The target is the bacterial sulfurtransferase TusC.

Target sequence: MAATGKKVMVTVRKAPHGSIYVQESIEVMFIFATYDMDLSVVFMDDGVLALHPGQDTKGLGIKGFMASLGALVDWEVTKVYVDRQSLKERNIAEDAIISIGKDEETDAPIRPKVLDSAEIAAMMAVQHSLVSF

Starting minibinder sequence: PKEEIRELFIRLIAAMEEWVRHHPGRKERHKRFVAIVKKFFARAMNTDDLQTLEDIKKFFEVILDGFTN

Predicted complex (target, then binder):
Amino acid sequence: MAATGKKVMVTVRKAPHGSIYVQESIEVMFIFATYDMDLSVVFMDDGVLALHPGQDTKGLGIKGFMASLGALVDWEVTKVYVDRQSLKERNIAEDAIISIGKDEETDAPIRPKVLDSAEIAAMMAVQHSLVSF
Amino acid sequence: PKEEIRELFIRLIAAMEEWVRHHPGRKERHKRFVAIVKKFFARAMNTDDLQTLEDIKKFFEVILDGFTN
Repeated sequence: MAATGKKVMVTVRKAPHGSIYVQESIEVMFIFATYDMDLSVVFMDDGVLALHPGQDTKGLGIKGFMASLGALVDWEVTKVYVDRQSLKERNIAEDAIISIGKDEETDAPIRPKVLDSAEIAAMMAVQHSLVSF
Repeated sequence: PKEEIRELFIRLIAAMEEWVRHHPGRKERHKRFVAIVKKFFARAMNTDDLQTLEDIKKFFEVILDGFTN
């Protein structure tokens, strides 16, 4: 049976510190993925800071948020992308971003795929719905 | 906006309950996600912040729309 779910994109634009909506974005991702929506997730702007392994943690909930990011593939959230320009502007190397899971066959780490702005814009244009954090 | 969110919540809970009847292996995930939706609903009923209300309304609209083909 071919996937028939509507295309939904979640954009994560704000740093994980200082906004509870960003921490809750992962719960929303899991709901969309479980209920058969065609989910894509894009980290951009300050949102890319969530993918940096040197992220400074400040108590409450942040460790849980980061651990959940490392498990996205286990929850069937597999179409995950990051804006190249946002990484560059924040001096984050593309090969330094965190793993979101492992390939079941090769045990290799899976990381968000780096896209250019034009690729992200094209992807946004075909989404049925956009939800921003 | 609170009346709209209440209507969406009722419809969403009903759609999720119907979905789980056809996906019994997902019963534990369903319970967790119903709890999350209830958390968002409670937040909406206890705030006057318009941005928060619009965000929750959007979340419910998108989730509910995902159950319709």

Every structure and binding effect described here is computed, not measured.

## Trial 1: T68->S

Q: The binder's T68 sits in a loop and only grazes the target's K6. What does T68->S do?

A: The change is predicted to be neutral, so the starting design stays. Serine forms a hydrogen bond with K6, while the binder's I63 loses contact with the target's M37. A new hydrogen bond need not bring a net gain.

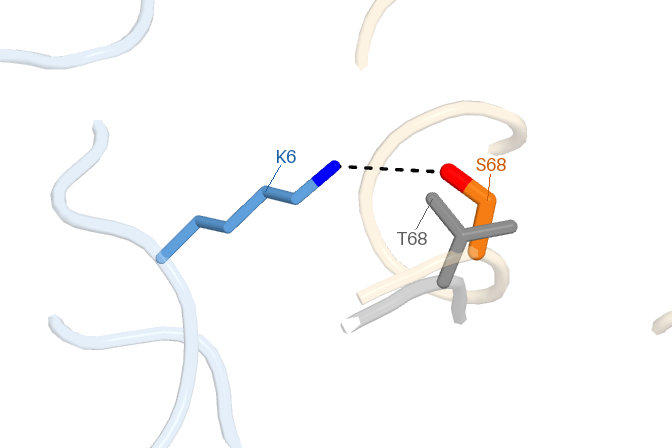
T68->S is shown with the old side chain in gray, the new one in orange and the target's K6 in blue. The close-ups each come from a single predicted structure, whose polar contacts are dashed; a bond that most other predictions lack is treated as absent in the text.

## Trial 2: V62->I

Q: In the binder's third helix, V62 rests against the target's V8, F32, S129 and V131. How does the slightly larger side chain of V62->I fare?

A: Computed binding stays about level, and valine remains. Isoleucine trades the target's V131 for M37, and the binder's K58 gains a hydrogen bond to the target's backbone at L130. The site seems to accommodate an extra carbon without rewarding it.

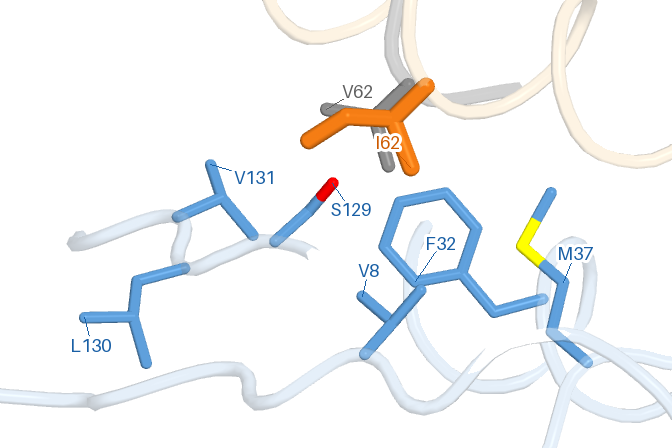
V62->I is shown with the target's V8, F32, M37, S129, L130 and V131.

## Trial 3: K58->Y

Q: The binder's K58, also in the third helix, just brushes the target's L130. What follows from K58->Y?

A: Computed binding goes up, and this becomes the best design so far. Tyrosine hydrogen-bonds to the backbone of L130 and lies against the target's L130 and V131, although the binder's F40 loses touch with the target's V28. An uncharged, more hydrophobic side chain probably suits this target strand better than lysine.

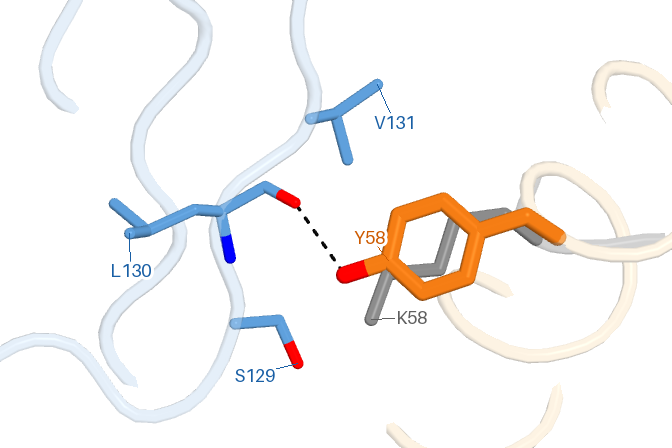
K58->Y is shown beside the target's S129, L130 and V131.

## Trial 4: T52->L

Q: T52, in the binder's third helix, hydrogen-bonds to the target's Y21. What is the effect of T52->L?

A: This variant is predicted to bind more weakly and is set aside. Leucine touches Y21 but has no hydroxyl to bond with it, and the binder's R29 loses a hydrogen bond to the target's T34. Nonpolar contact apparently does not repay these polar losses.

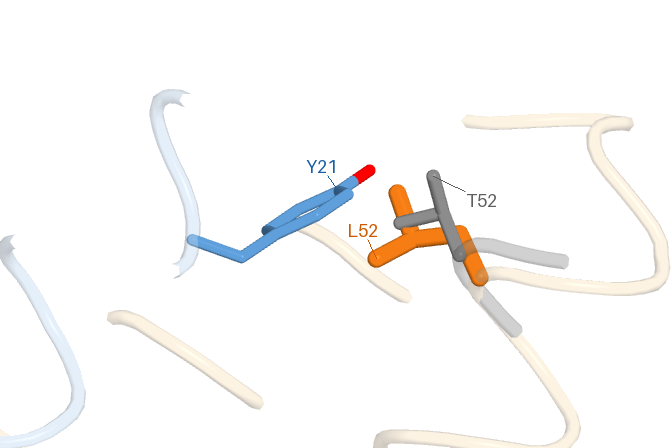
T52->L is shown next to the target's Y21.

## Trial 5: F67->L

Q: At the end of the binder's third helix, F67 leans on the target's Y35. What happens when F67->L replaces the ring with a branched chain?

A: The modelled interaction gets much stronger, and L67 joins Y58 in the best design so far. Leucine still meets Y35, and the binder's I63 now reaches it too. The binder's V62 loses the target's V131, and the binder's D65 loses a backbone hydrogen bond to the target's K6. The smaller residue may let the helix settle better around Y35, though the contacts hardly explain so large a gain.

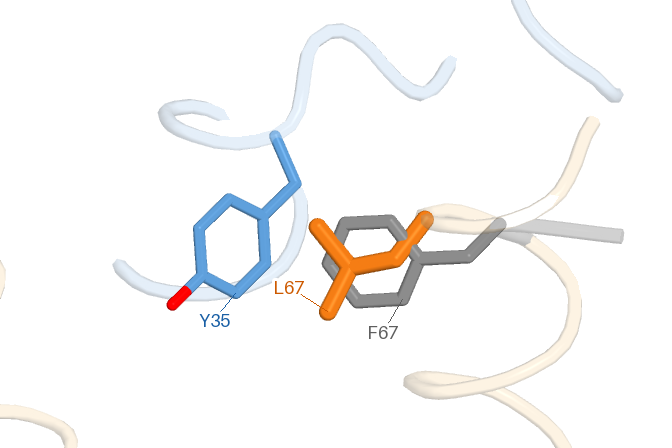
F67->L is shown with the target's Y35.

## Trial 6: F33->Y

Q: From the binder's second helix, F33 contacts the target's F30, I31, T34, Y35 and W75. What comes of adding a hydroxyl with F33->Y?

A: Computed binding goes down sharply, so the change is dropped. Tyrosine hydrogen-bonds to T34 and the backbone of F30 but loses W75, and the binder's R29 no longer touches or bonds to T34. The hydroxyl may crowd a tight spot and displace R29.

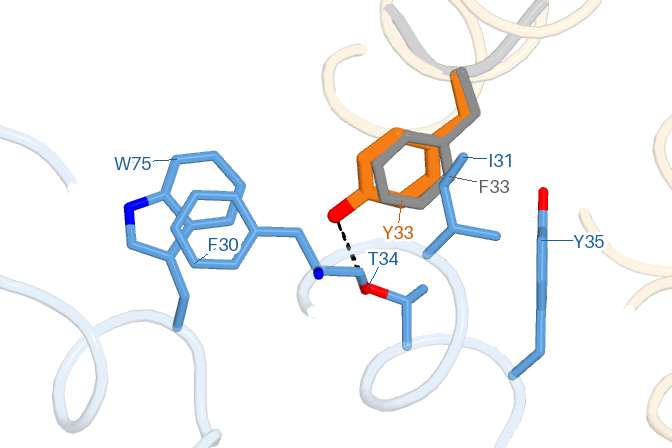
F33->Y is shown among the target's F30, I31, T34, Y35 and W75.

## Trial 7: F40->Y

Q: In the best design so far, F40 of the second helix lies against the target's E24. How does the same substitution, F40->Y, play out here?

A: It is predicted to be tolerated, with no clear gain, and F40 stays. Tyrosine keeps the E24 contact, while the binder's I63 loses the target's F32. There is probably more room for a hydroxyl here than at binder position 33.

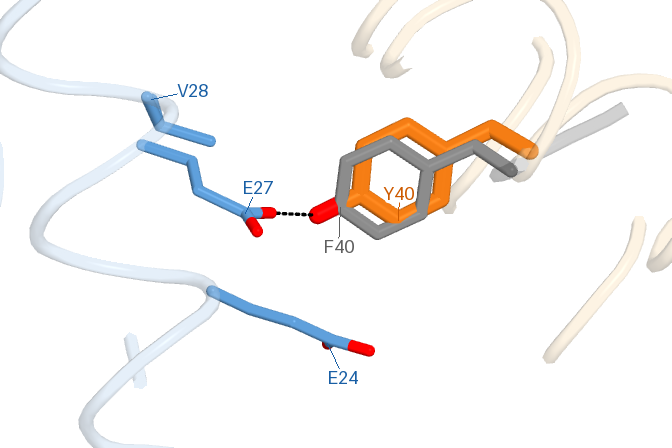
F40->Y is shown with the target's E24, E27 and V28.

## Trial 8: F33->A

Q: F33->A removes the ring with which the binder's second helix touches the target's F30, I31, T34, Y35 and W75. What does that do to computed binding?

A: It goes up, and A33 is carried forward with Y58 and L67. Alanine touches only Y35, but the binder's R26 gains hydrogen bonds to the target's backbone at A33 and T34, and the binder's W19 shifts from the target's T34 to D36. The binder's R32 and K39 lose their links to the target's W75 and E24, respectively. Together with the tyrosine result, this suggests a crowded position where less bulk lets neighbouring residues fit better.

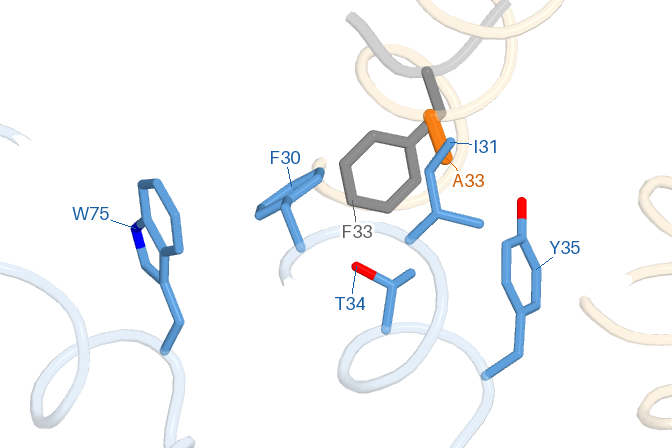
F33->A is shown among the target's F30, I31, T34, Y35 and W75.

## Trial 9: K39->R

Q: K39, in the binder's second helix, forms a salt bridge with the target's E27. Does K39->R make a difference?

A: The modelled interaction is about as strong as before, so lysine is retained. Arginine makes the same salt bridge, which suggests that either positive side chain can serve this glutamate.

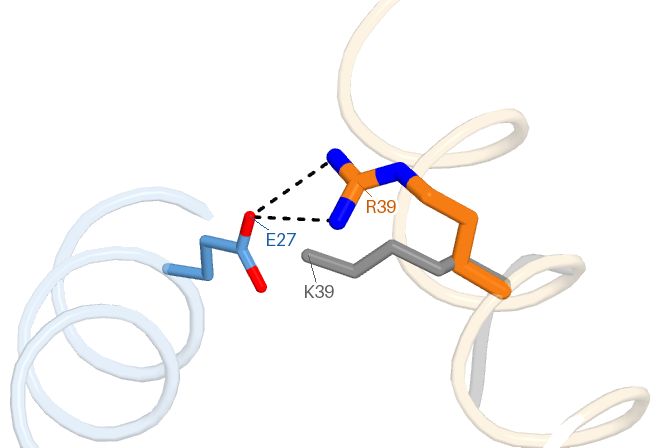
K39->R is shown beside the target's E27.

## Trial 10: R26->T

Q: From a binder loop, R26 hydrogen-bonds to the target's backbone at A33 and T34 and forms salt bridges with its D36 and E76. How does R26->T fare?

A: The change is predicted to be deleterious and is not kept. Threonine makes no lasting contact with the target, and the binder's R29 loses its hydrogen bond to the target's backbone at W75. Arginine's reach and positive charge both appear useful beside these acidic residues.

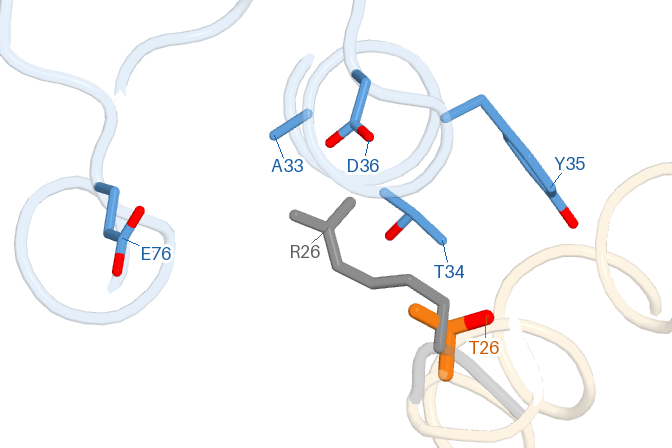
R26->T is shown with the target's A33, T34, Y35, D36 and E76.

## Trial 11: N69->Q

Q: The binder's last residue, N69, lies in a loop against the target's K6. What does lengthening it with N69->Q do?

A: Computed binding hardly moves, and N69 stays. Glutamine finds no stable partner on the target, and the binder's D65 stops nestling against K6. These contacts near the chain's end seem to contribute little.

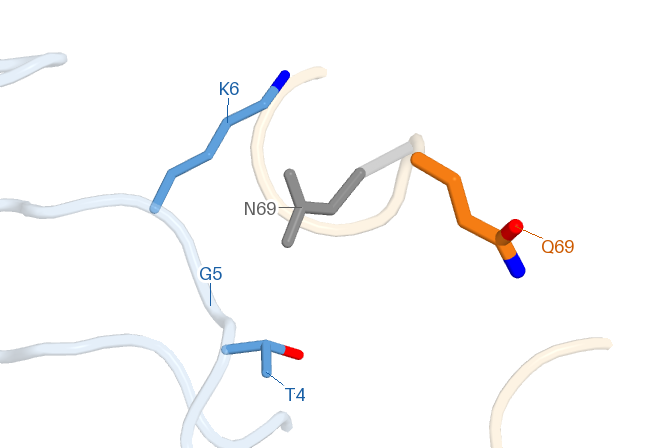
N69->Q is shown near the target's T4, G5 and K6.

## Trial 12: H30->N

Q: H30, in the binder's second helix, hydrogen-bonds to the target's Y35. What is the result of H30->N?

A: The change is predicted to be neutral, leaving histidine in place. Asparagine preserves the hydrogen bond and also rests against Y35. The binder's R26 loses its bonds to the target's A33 and E76, as does the binder's R29 to the target's W75. Keeping a polar partner for Y35 may be what matters most here.

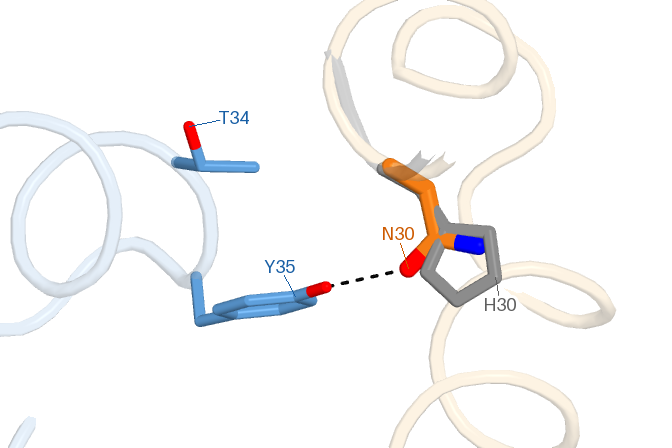
H30->N is shown with the target's T34 and Y35.

## Trial 13: V62->W

Q: V62 in the binder's third helix now touches the target's F32, S129 and V131. What happens with the much larger side chain of V62->W?

A: The modelled interaction gets weaker, so valine stays. Of those partners, tryptophan keeps only V131. The binder's Y58, R26 and R29 also lose bonds to the target's L130, E76 and W75, respectively. A site that accepts valine or isoleucine is probably too small for this ring system.

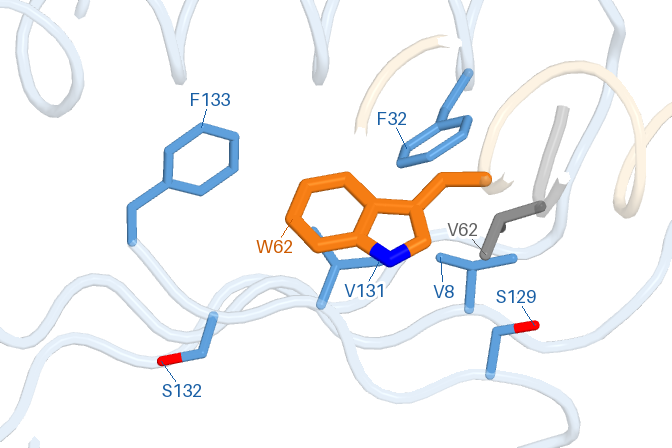
V62->W is shown with the target's V8, F32, S129, V131, S132 and F133.

## Trial 14: H30->L

Q: H30->L puts a nonpolar side chain where the binder's second helix hydrogen-bonds to the target's Y35. How does it compare with the best design so far?

A: It is predicted to bind far more weakly and is discarded. Leucine touches Y35 without bonding to it, and the binder's R26 loses its hydrogen bond to the target's backbone at A33. Asparagine lost that R26 bond too without harm, so the missing hydrogen bond to Y35 is the likelier cause.

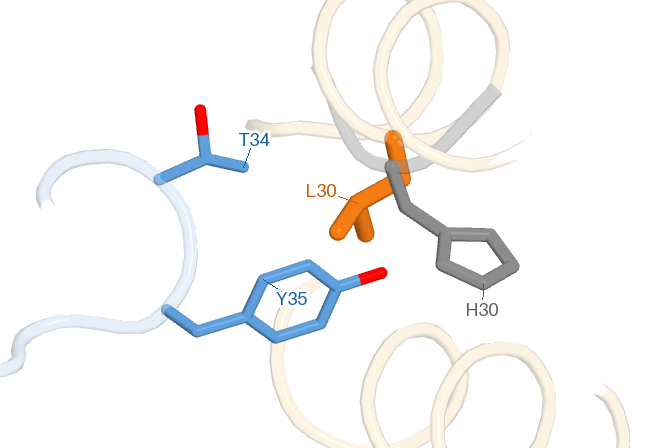
H30->L is shown with the target's T34 and Y35.

## Trial 15: Y58->L

Q: Y58, in the binder's third helix, hydrogen-bonds to the target's backbone at L130. What does Y58->L do?

A: The change is predicted to be tolerated but brings no advantage, so Y58 remains. Leucine only skims L130, while the binder's I63 gains contact with the target's F32. Tyrosine's earlier benefit may therefore owe more to replacing lysine with an uncharged, hydrophobic residue than to its hydrogen bond.

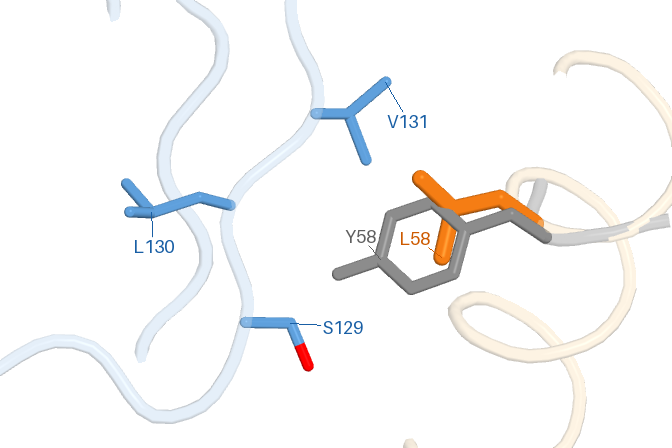
Y58->L is shown beside the target's S129, L130 and V131.

## Trial 16: W19->V

Q: In the binder's first helix, W19 lies across the target's Y35 and D36. What follows from W19->V?

A: The change is predicted to be severely damaging, and tryptophan is kept. Valine still meets Y35 but no longer reaches D36. The broad indole ring probably covers this part of the target in a way that a short side chain cannot.

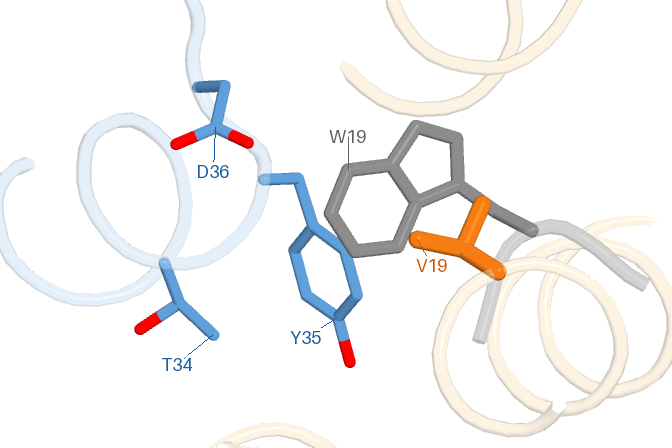
W19->V is shown with the target's T34, Y35 and D36.

## Trial 17: F59->Y

Q: F59, in the binder's third helix, sits against the target's V28, I31 and F32. What is the effect of F59->Y?

A: Computed binding is essentially unchanged, and F59 stays. Tyrosine keeps V28, gives up I31 and F32, and meets the target's E24, V131 and F133, with a hydrogen bond to E24. The binder's R26, R29 and D65 lose interactions with the target's E76, W75 and K6, respectively. The gains and losses plausibly cancel.

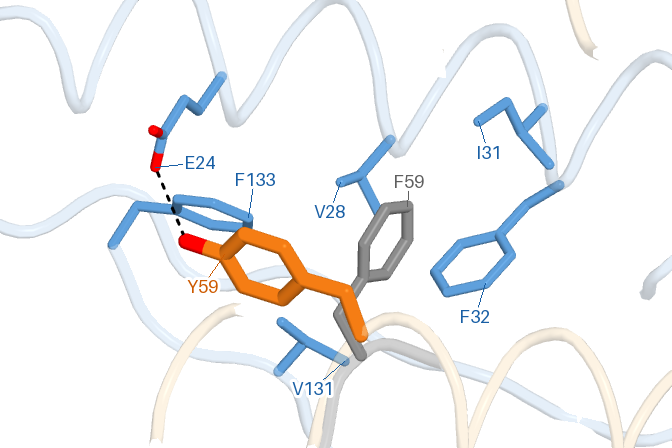
F59->Y is shown among the target's E24, V28, I31, F32, V131 and F133.

## The resulting design

The best design overall carries K58->Y, F67->L and F33->A. It is predicted to bind much more tightly than the starting design, and its interface is modelled with confidence.

Final sequence: PKEEIRELFIRLIAAMEEWVRHHPGRKERHKRAVAIVKKFFARAMNTDDLQTLEDIKYFFEVILDGLTN

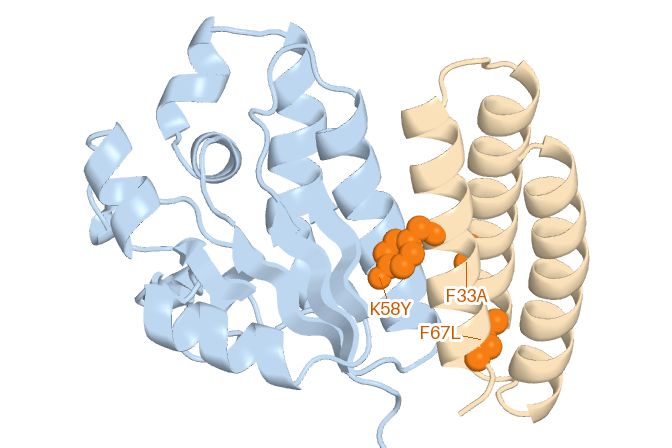
The whole final complex is shown with the target in pale blue, the binder in pale orange and the side chains that differ from the start as orange spheres.

## What TusC wants from a binder

The predictions favor a binder that surrounds the target's Y35 with well-fitted side chains: a large aromatic at binder position 19, a hydrogen-bonding histidine or asparagine at 30, a small alanine at 33, and leucine over phenylalanine at 67.

Among polar contacts, they favor arginine at binder position 26, reaching the target's D36, E76 and nearby backbone, and threonine over leucine at 52. Either lysine or arginine at binder position 39 pairs with the target's E27. Along the target strand from S129 to V131, they favor tyrosine or leucine over lysine at binder position 58, and valine or isoleucine at 62. Binder positions 40 and 59 accept phenylalanine or tyrosine, while 68 and 69 tolerate the conservative changes tried.

The predictions argue against tyrosine at binder position 33, leucine at 30 and valine at 19 most strongly, and also against threonine at 26, leucine at 52 and tryptophan at 62. Extra contacts alone are a poor guide to computed binding on this target, so judge a side chain also by what it lets its neighbours do.